Changes to a minibinder against TolB

The target is the translocation protein TolB from Enterobacterales, possibly a single domain of it.

Target sequence: MKTHAEGESCTHEFWVPDGSALMYVSYMKGRQQRHICRFDPQSGSDEVLMEMPACSHLMSNHDGSLLVGDGSGTPVDVQDAQGYSIQNDPWLYVFDAKRRRQARLAAHNSSWRVLDGDRQVTHPHPSFTPDDRQVLFTSDVEGKPALYLAELPEQLFD

Starting minibinder: GFVVKVRPITLEEAREFLRSQPGYFDAYTANVKLAAEILLASGEYESVELEEDDNGRVVRAEMKPRPRR

The two are predicted to dock like this:
Amino acid sequence: MKTHAEGESCTHEFWVPDGSALMYVSYMKGRQQRHICRFDPQSGSDEVLMEMPACSHLMSNHDGSLLVGDGSGTPVDVQDAQGYSIQNDPWLYVFDAKRRRQARLAAHNSSWRVLDGDRQVTHPHPSFTPDDRQVLFTSDVEGKPALYLAELPEQLFD
Amino acid sequence: GFVVKVRPITLEEAREFLRSQPGYFDAYTANVKLAAEILLASGEYESVELEEDDNGRVVRAEMKPRPRR
Repeated sequence: MKTHAEGESCTHEFWVPDGSALMYVSYMKGRQQRHICRFDPQSGSDEVLMEMPACSHLMSNHDGSLLVGDGSGTPVDVQDAQGYSIQNDPWLYVFDAKRRRQARLAAHNSSWRVLDGDRQVTHPHPSFTPDDRQVLFTSDVEGKPALYLAELPEQLFD
Repeated sequence: GFVVKVRPITLEEAREFLRSQPGYFDAYTANVKLAAEILLASGEYESVELEEDDNGRVVRAEMKPRPRR
């Protein structure tokens, strides 16, 4: 059973694709700092792995050794006068949570605009391809939502 | 900027994405729907049907290739 602090929010839960653990994002309500967390159901261990930028979405590669997230600047739907979400972080980030390393992978440059009432269709929602070599994401950078790939470089972290 | 190349997904890559990605969050449904649109637009598939659970998550994709010629 996880020990929860009062005012703690846990979001963006996903199973690592190899089934080894549940991973998620936590933060204290009213605070901007986010944390990548891991719950191991076999041992009952539930731990904070690292601090992270305020990414909107998070997903891992097959064994959980790398994670990817999309920068949004704010996790809430804050909109400008034209109805677009205000985004000041156009980056996809990669994380090595064991070594507490992060790097910018690529610019998604998606507008985060709401299209025909759908808030999700322009969100990048990054995930790894099945071979763990590329990151798939959505962007409307070329005028409409479409799928793109970013190749992981040989050197991810300095 | 010069760190990583970004390019549009290919048809084969979209097919592999649909084969390998079961539905999780609402957040992944948009990517799955775009991949299905790519397959249909290719003319190589008669249908691409997505099965959603009660939460609107895609839990299965059925890709029916068009018969040859």

All structures and outcomes here are computed rather than measured, so every statement about binding is a prediction from a modelled interface.

1. Val6Gln/Ile9Tyr brings a large predicted loss, and the candidate has no reliable pose. In the parent, the starting design, Val6 rests on target Phe137 and Tyr148, while Ile9 lies against target Leu147 and Leu149 and forms a backbone hydrogen bond with the former. A polar amide and a bulky phenol may suit these nonpolar contacts poorly, though their effects cannot be separated.

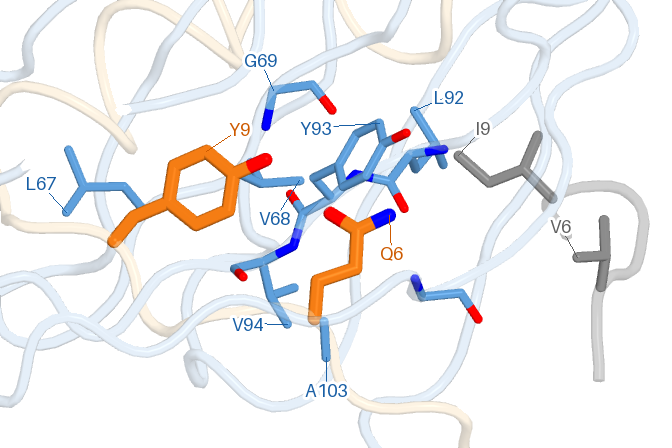
Val6Gln/Ile9Tyr overlaid on the parent's pose near target Leu67, Tyr93 and Leu105, with old side chains gray, new ones orange and target residues blue. Only one of the repeated predictions is pictured each time, with dashes for its possible hydrogen bonds; some don't hold up in repeat predictions, and the text doesn't count them.

2. Arg7His/Pro8Leu/Phe17Val/Ala35Phe is predicted to bind far worse and cannot be placed with confidence. The parent's Arg7 bonds backbone to backbone with target Leu149, Pro8 sits on target Tyr148, and Phe17 covers target Leu136. Losing proline's rigidity, shrinking Phe17 or crowding target Leu147, which Ala35 only grazes, could each contribute.

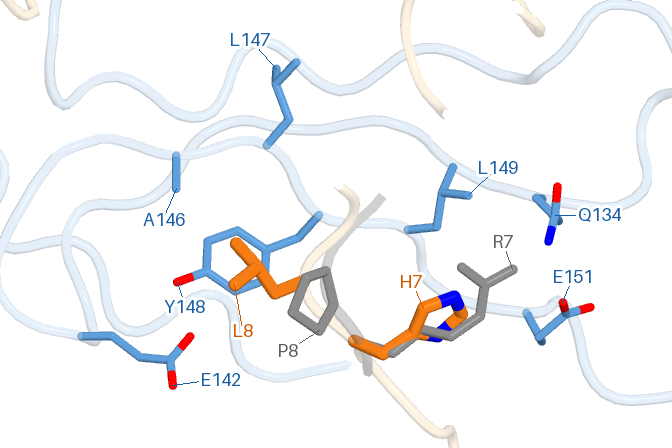
Arg7His and Pro8Leu beside target Leu147, Tyr148 and Leu149.

3. Arg7Met/Glu16Asp/Leu34Phe underperforms badly in silico, again without a dependable pose. The parent's Glu16 has no stable contact, and Arg7 bonds through its backbone. Suspicion therefore falls on Leu34 in the second helix, where a rigid ring may fit poorly against target Pro145, Ala146 and Leu147.

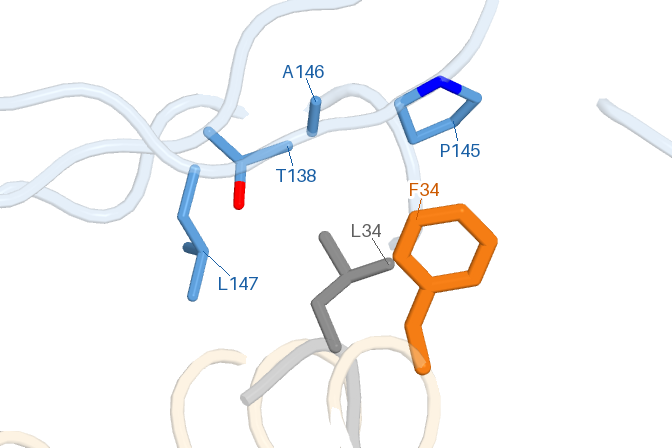
Leu34Phe overlaid on the parent's pose near target Pro145, Ala146 and Leu147.

4. With Val4Leu/Phe25Tyr, predicted binding is much weaker and the pose is uncertain. The parent's Val4 nestles among target Leu105, Ala106, Ala150 and Pro153, whereas Phe25 makes no lasting contact. Leucine's different branching may disturb that packing, but neither change is tested alone.

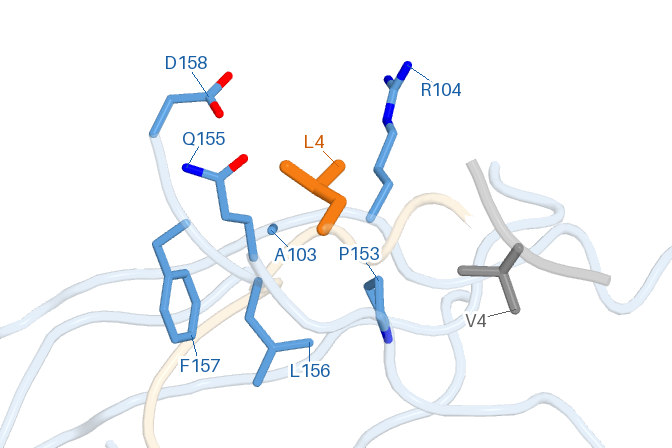
Val4Leu overlaid on the parent's pose near target Arg104, Pro153 and Leu156.

5. Lys5Pro/Glu16Arg/Asn31Gln yields a predicted gain and becomes the parent. Gln31 keeps the asparagine's hydrogen bonds to target Thr138 and the His125 backbone, gives up packing on target Leu136, and adds a bond to the target's Pro124 backbone. Its longer reach is a plausible cause, since Pro5 only brushes the target and Arg16 has no stable contact, although either could help the binder's own structure.

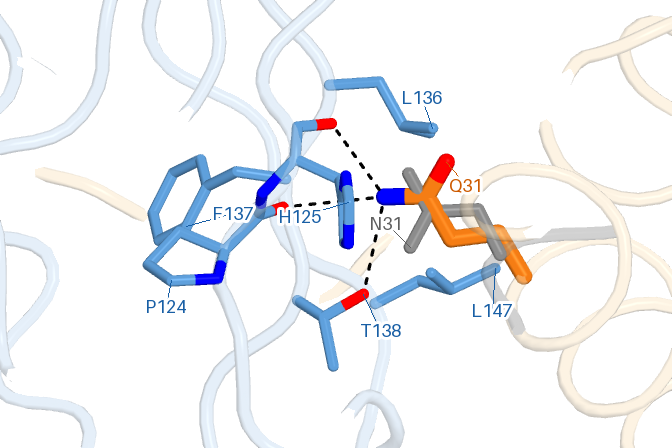
Asn31Gln among target Pro124, His125 and Thr138.

6. Phe2Trp/Ala35Leu is expected to hurt. Where Phe2 made only glancing contact, Trp2 lies on target Leu105, Pro153 and Leu156 and bonds to the backbone of target Gln155 and Leu156. The binder's Leu35 also settles against target Leu147. These added contacts do not explain the loss.

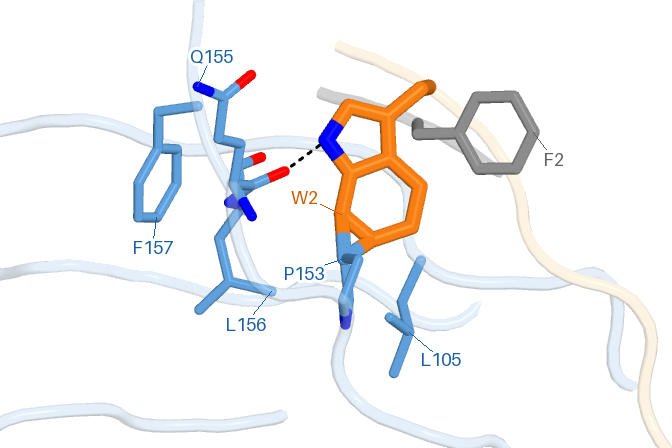
Phe2Trp beside target Leu105, Pro153, Gln155 and Leu156.

7. A large predicted loss follows Phe25Leu/Gln31Met/Leu34Ile, and no trustworthy pose emerges. Methionine cannot reproduce the hydrogen bonds of the parent's Gln31 to target Pro124, His125 and Thr138. Isoleucine, branched close to the backbone, may also suit the binder's second helix less well than leucine.

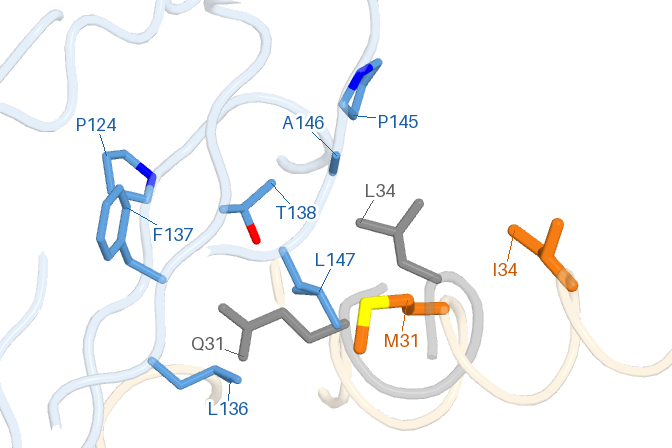
Gln31Met and Leu34Ile overlaid on the parent's pose near target Pro124, Thr138 and Leu147.

8. Val4Ala/Ser20Glu/Phe25Leu/Leu34Lys is predicted to bind much worse, with its placement unresolved. Alanine offers less surface than the parent's Val4 to target Leu105 and Pro153, and Lys34 puts a charge where leucine met the nonpolar Pro145 to Leu147 stretch of the target. The binder's Ser20 and Phe25 had little contact to lose, but their replacements cannot be cleared.

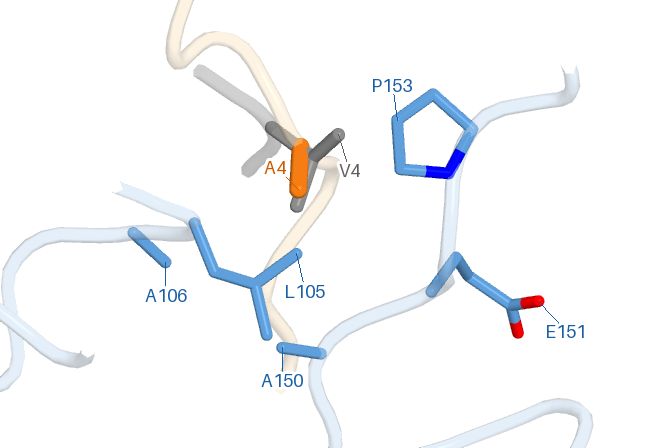
Val4Ala near target Leu105, Ala106 and Pro153.

9. Pro8Glu/Phe17Asp/Gln31Met falls far below the parent in silico and lacks a credible pose. Acids replace the binder residues resting on target Tyr148 and Leu136, and position 31 again loses its amide. Burying charge while removing hydrogen bonds is probably costly.

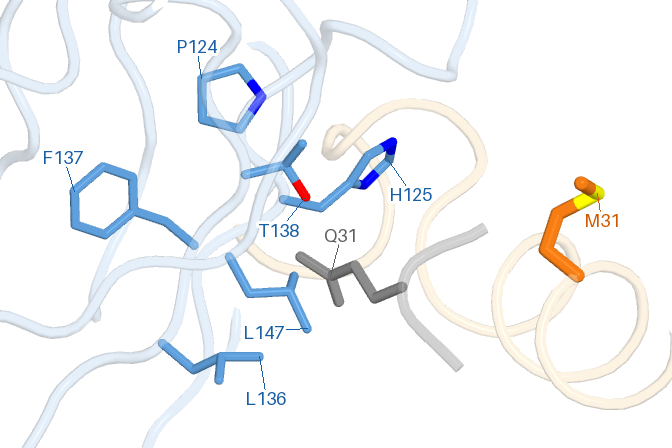
Gln31Met overlaid on the parent's pose near target Pro124, His125 and Thr138.

10. Pro22Gly/Tyr24Pro/Leu50Ile/Arg57Asp outperforms the parent in silico and replaces it. None of the old residues touched the target steadily, and among the new ones only Pro24 does, against target Pro17. The binder's unchanged Phe25 now reaches target Pro17, His62 and Pro130. Flexible glycine and rigid proline may together reshape this binder loop so that the ring meets the target.

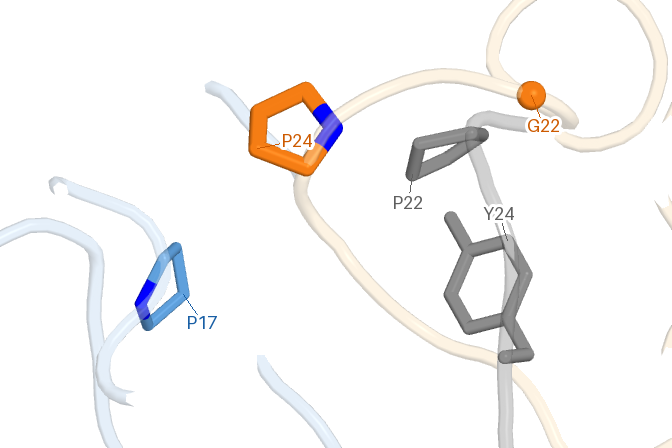
Tyr24Pro and Pro22Gly near target Pro17, with the old binder overlaid on the new pose.

11. Predicted binding is stronger with Phe2Ser/Phe25Tyr, which is carried forward as the parent. Ser2, like Phe2, only skims the target. Tyr25 keeps the phenylalanine's packing, adds target Phe128, and hydrogen-bonds to target Asp132 and the backbone of target His62 and Pro130. The same change was part of the large predicted loss in candidate 4, so its value may depend on the reshaped loop, or Val4Leu may have masked it.

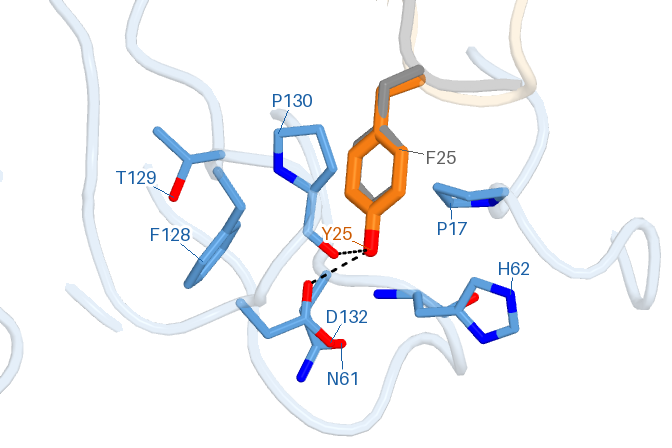
Phe25Tyr among target Pro17, His62, Phe128, Pro130 and Asp132.

12. Pro8Tyr/Ile9Leu gives a predicted loss. Tyr8 still touches target Tyr148 and gains a hydrogen bond to target Glu142, but Leu9 lacks the isoleucine's backbone bond to target Leu147. Farther away, the binder's Tyr25 loses its contacts with target Asp132 and Phe128. The new bond apparently does not repay these losses.

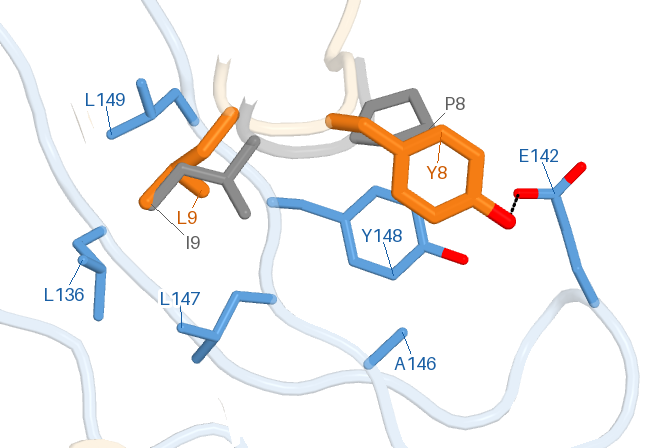
Pro8Tyr and Ile9Leu beside target Glu142, Leu147 and Tyr148.

13. Gly1Ala/Ile9Val/Glu13Tyr underperforms in silico. Ala1 and Val9 preserve the backbone bonds to target Asp158 and Leu147, respectively, and Tyr13 extends the glutamate's packing from target Leu149 to Thr129 and Leu136. However, the binder's Pro24 leaves target Pro17, and Tyr25 stops packing on target His62. The larger residue in the first helix may unsettle the loop that follows it.

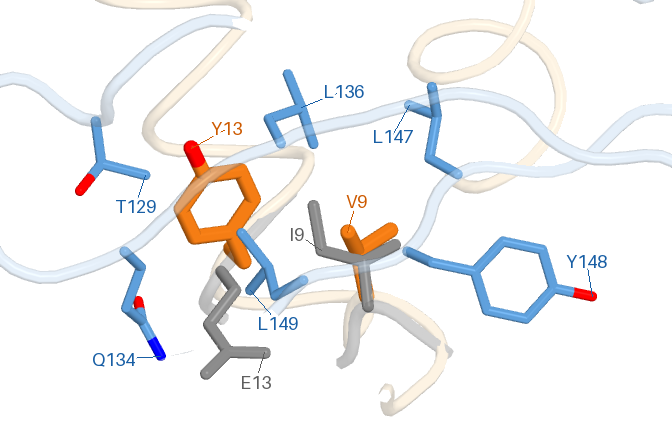
Ile9Val and Glu13Tyr near target Thr129, Leu136, Leu147 and Leu149.

14. Pro24Tyr/Tyr25Phe, which restores the starting residues at both positions, is predicted to bind worse. Tyr24 scarcely reaches target Pro17, and Phe25 holds none of the contacts Tyr25 made around target His62, Pro130 and Asp132. This supports the inference that the proline positions the ring and the hydroxyl secures it.

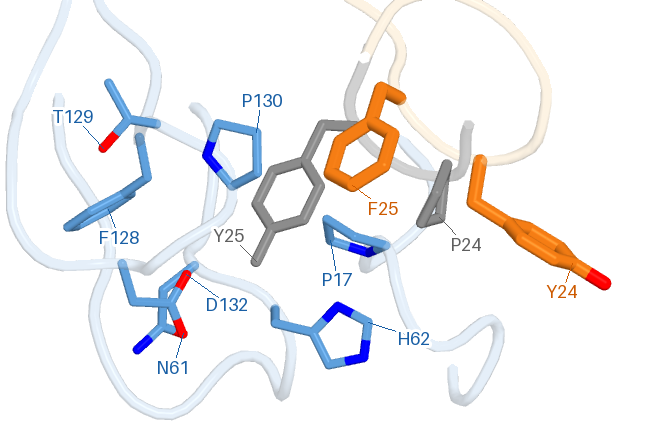
Pro24Tyr and Tyr25Phe near target Pro17, His62, Pro130 and Asp132.

15. Gln31Asp/Leu34Asn leaves predicted binding about the same, and the parent stays. Asp31 loses the bonds to the backbone of target Pro124 and His125 but keeps the one to target Thr138. Asn34 also bonds to that threonine and still touches target Leu147. These bonds, with new contacts from the binder's Tyr28 to target His57, Leu58 and Met59, may offset what is lost.

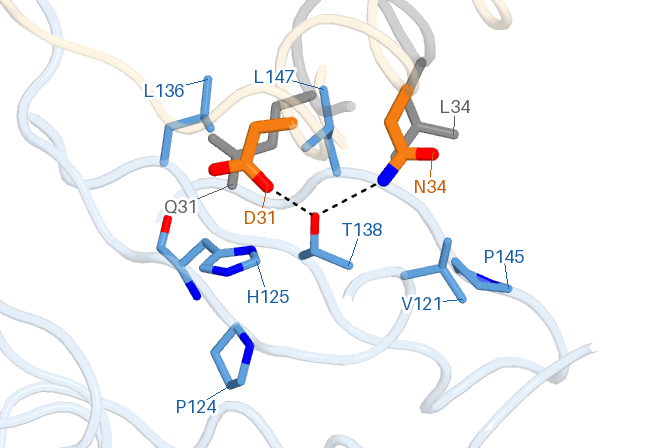
Gln31Asp and Leu34Asn around target His125, Thr138 and Leu147.

16. Predicted binding is weaker for Val4Phe/Arg7Gln. Both positions keep their backbone bonds, to target Leu105 and Leu149 respectively, and Phe4 packs on the same residues as valine. The binder's Gly1 loses its bond to target Asp158, and Tyr25 leaves target Phe128, but the local contacts give no clear cause.

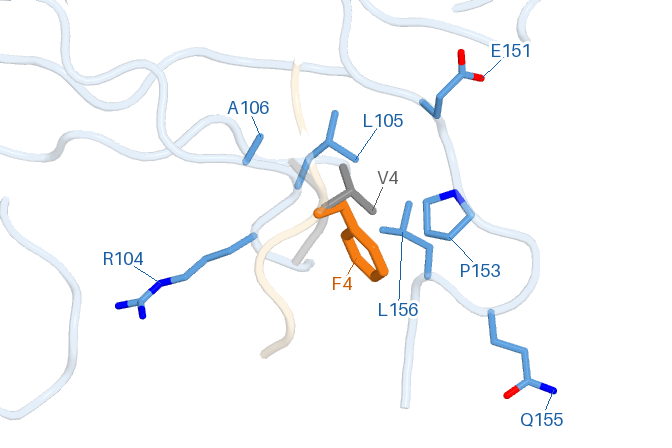
Val4Phe beside target Leu105 and Pro153.

17. Ser2Asn/Val6Thr/Phe17Ser/Tyr28Met produces a large predicted loss, and the pose shifts. Asn2 gains a bond to the backbone of target Gln155, and Thr6 stays on target Phe137. Ser17, however, hardly reaches target Leu136, Met28 loses the tyrosine's contact with target His125, and the binder's Pro24 slips off target Pro17. Removing the aromatic rings probably deprives the binder of support across this surface.

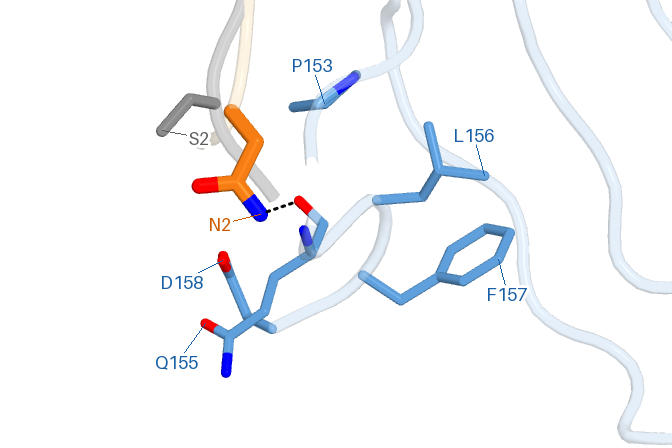
Ser2Asn near target Gln155 and Leu156.

The best design overall is candidate 11, which carries Phe2Ser/Lys5Pro/Glu16Arg/Pro22Gly/Tyr24Pro/Phe25Tyr/Asn31Gln/Leu50Ile/Arg57Asp. It is predicted to bind far better than the starting design, with a confidently modelled interface.

Final sequence: GSVVPVRPITLEEARRFLRSQGGPYDAYTAQVKLAAEILLASGEYESVEIEEDDNGDVVRAEMKPRPRR

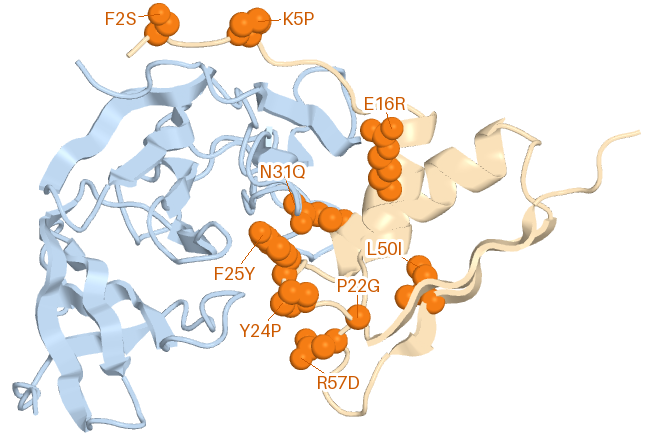
The final complex, with the target pale blue, the binder pale orange and side chains that differ from the start as orange spheres.

Against TolB, the predictions favor an extended binder segment whose backbone bonds to target Leu105, Leu149 and Leu147 through positions 4, 7 and 9. Compact nonpolar side chains suit it: Val4 on target Leu105 and Pro153, Val6 on target Phe137, Pro8 on target Tyr148, and Ile9 on target Leu147 and Leu149. They also favor the binder's aromatic Phe17 over target Leu136, and Pro24 followed by Tyr25, whose ring and hydrogen bonds engage the target loops around His62, Pro130 and Asp132. Binder position 31 appears to need a hydrogen-bonding side chain for target Thr138, with glutamine also reaching the nearby target backbone. Leucine suits binder position 34, although asparagine is tolerated alongside Asp31.

The predictions argue against replacing the binder's Val4 or Ile9, shrinking Phe17, putting methionine at position 31, or placing charges on the nonpolar contacts, though all of this evidence comes from combined changes. Larger side chains that simply add contacts bring no predicted gain in these candidates, and some coincide with a looser hold by the binder's Tyr25.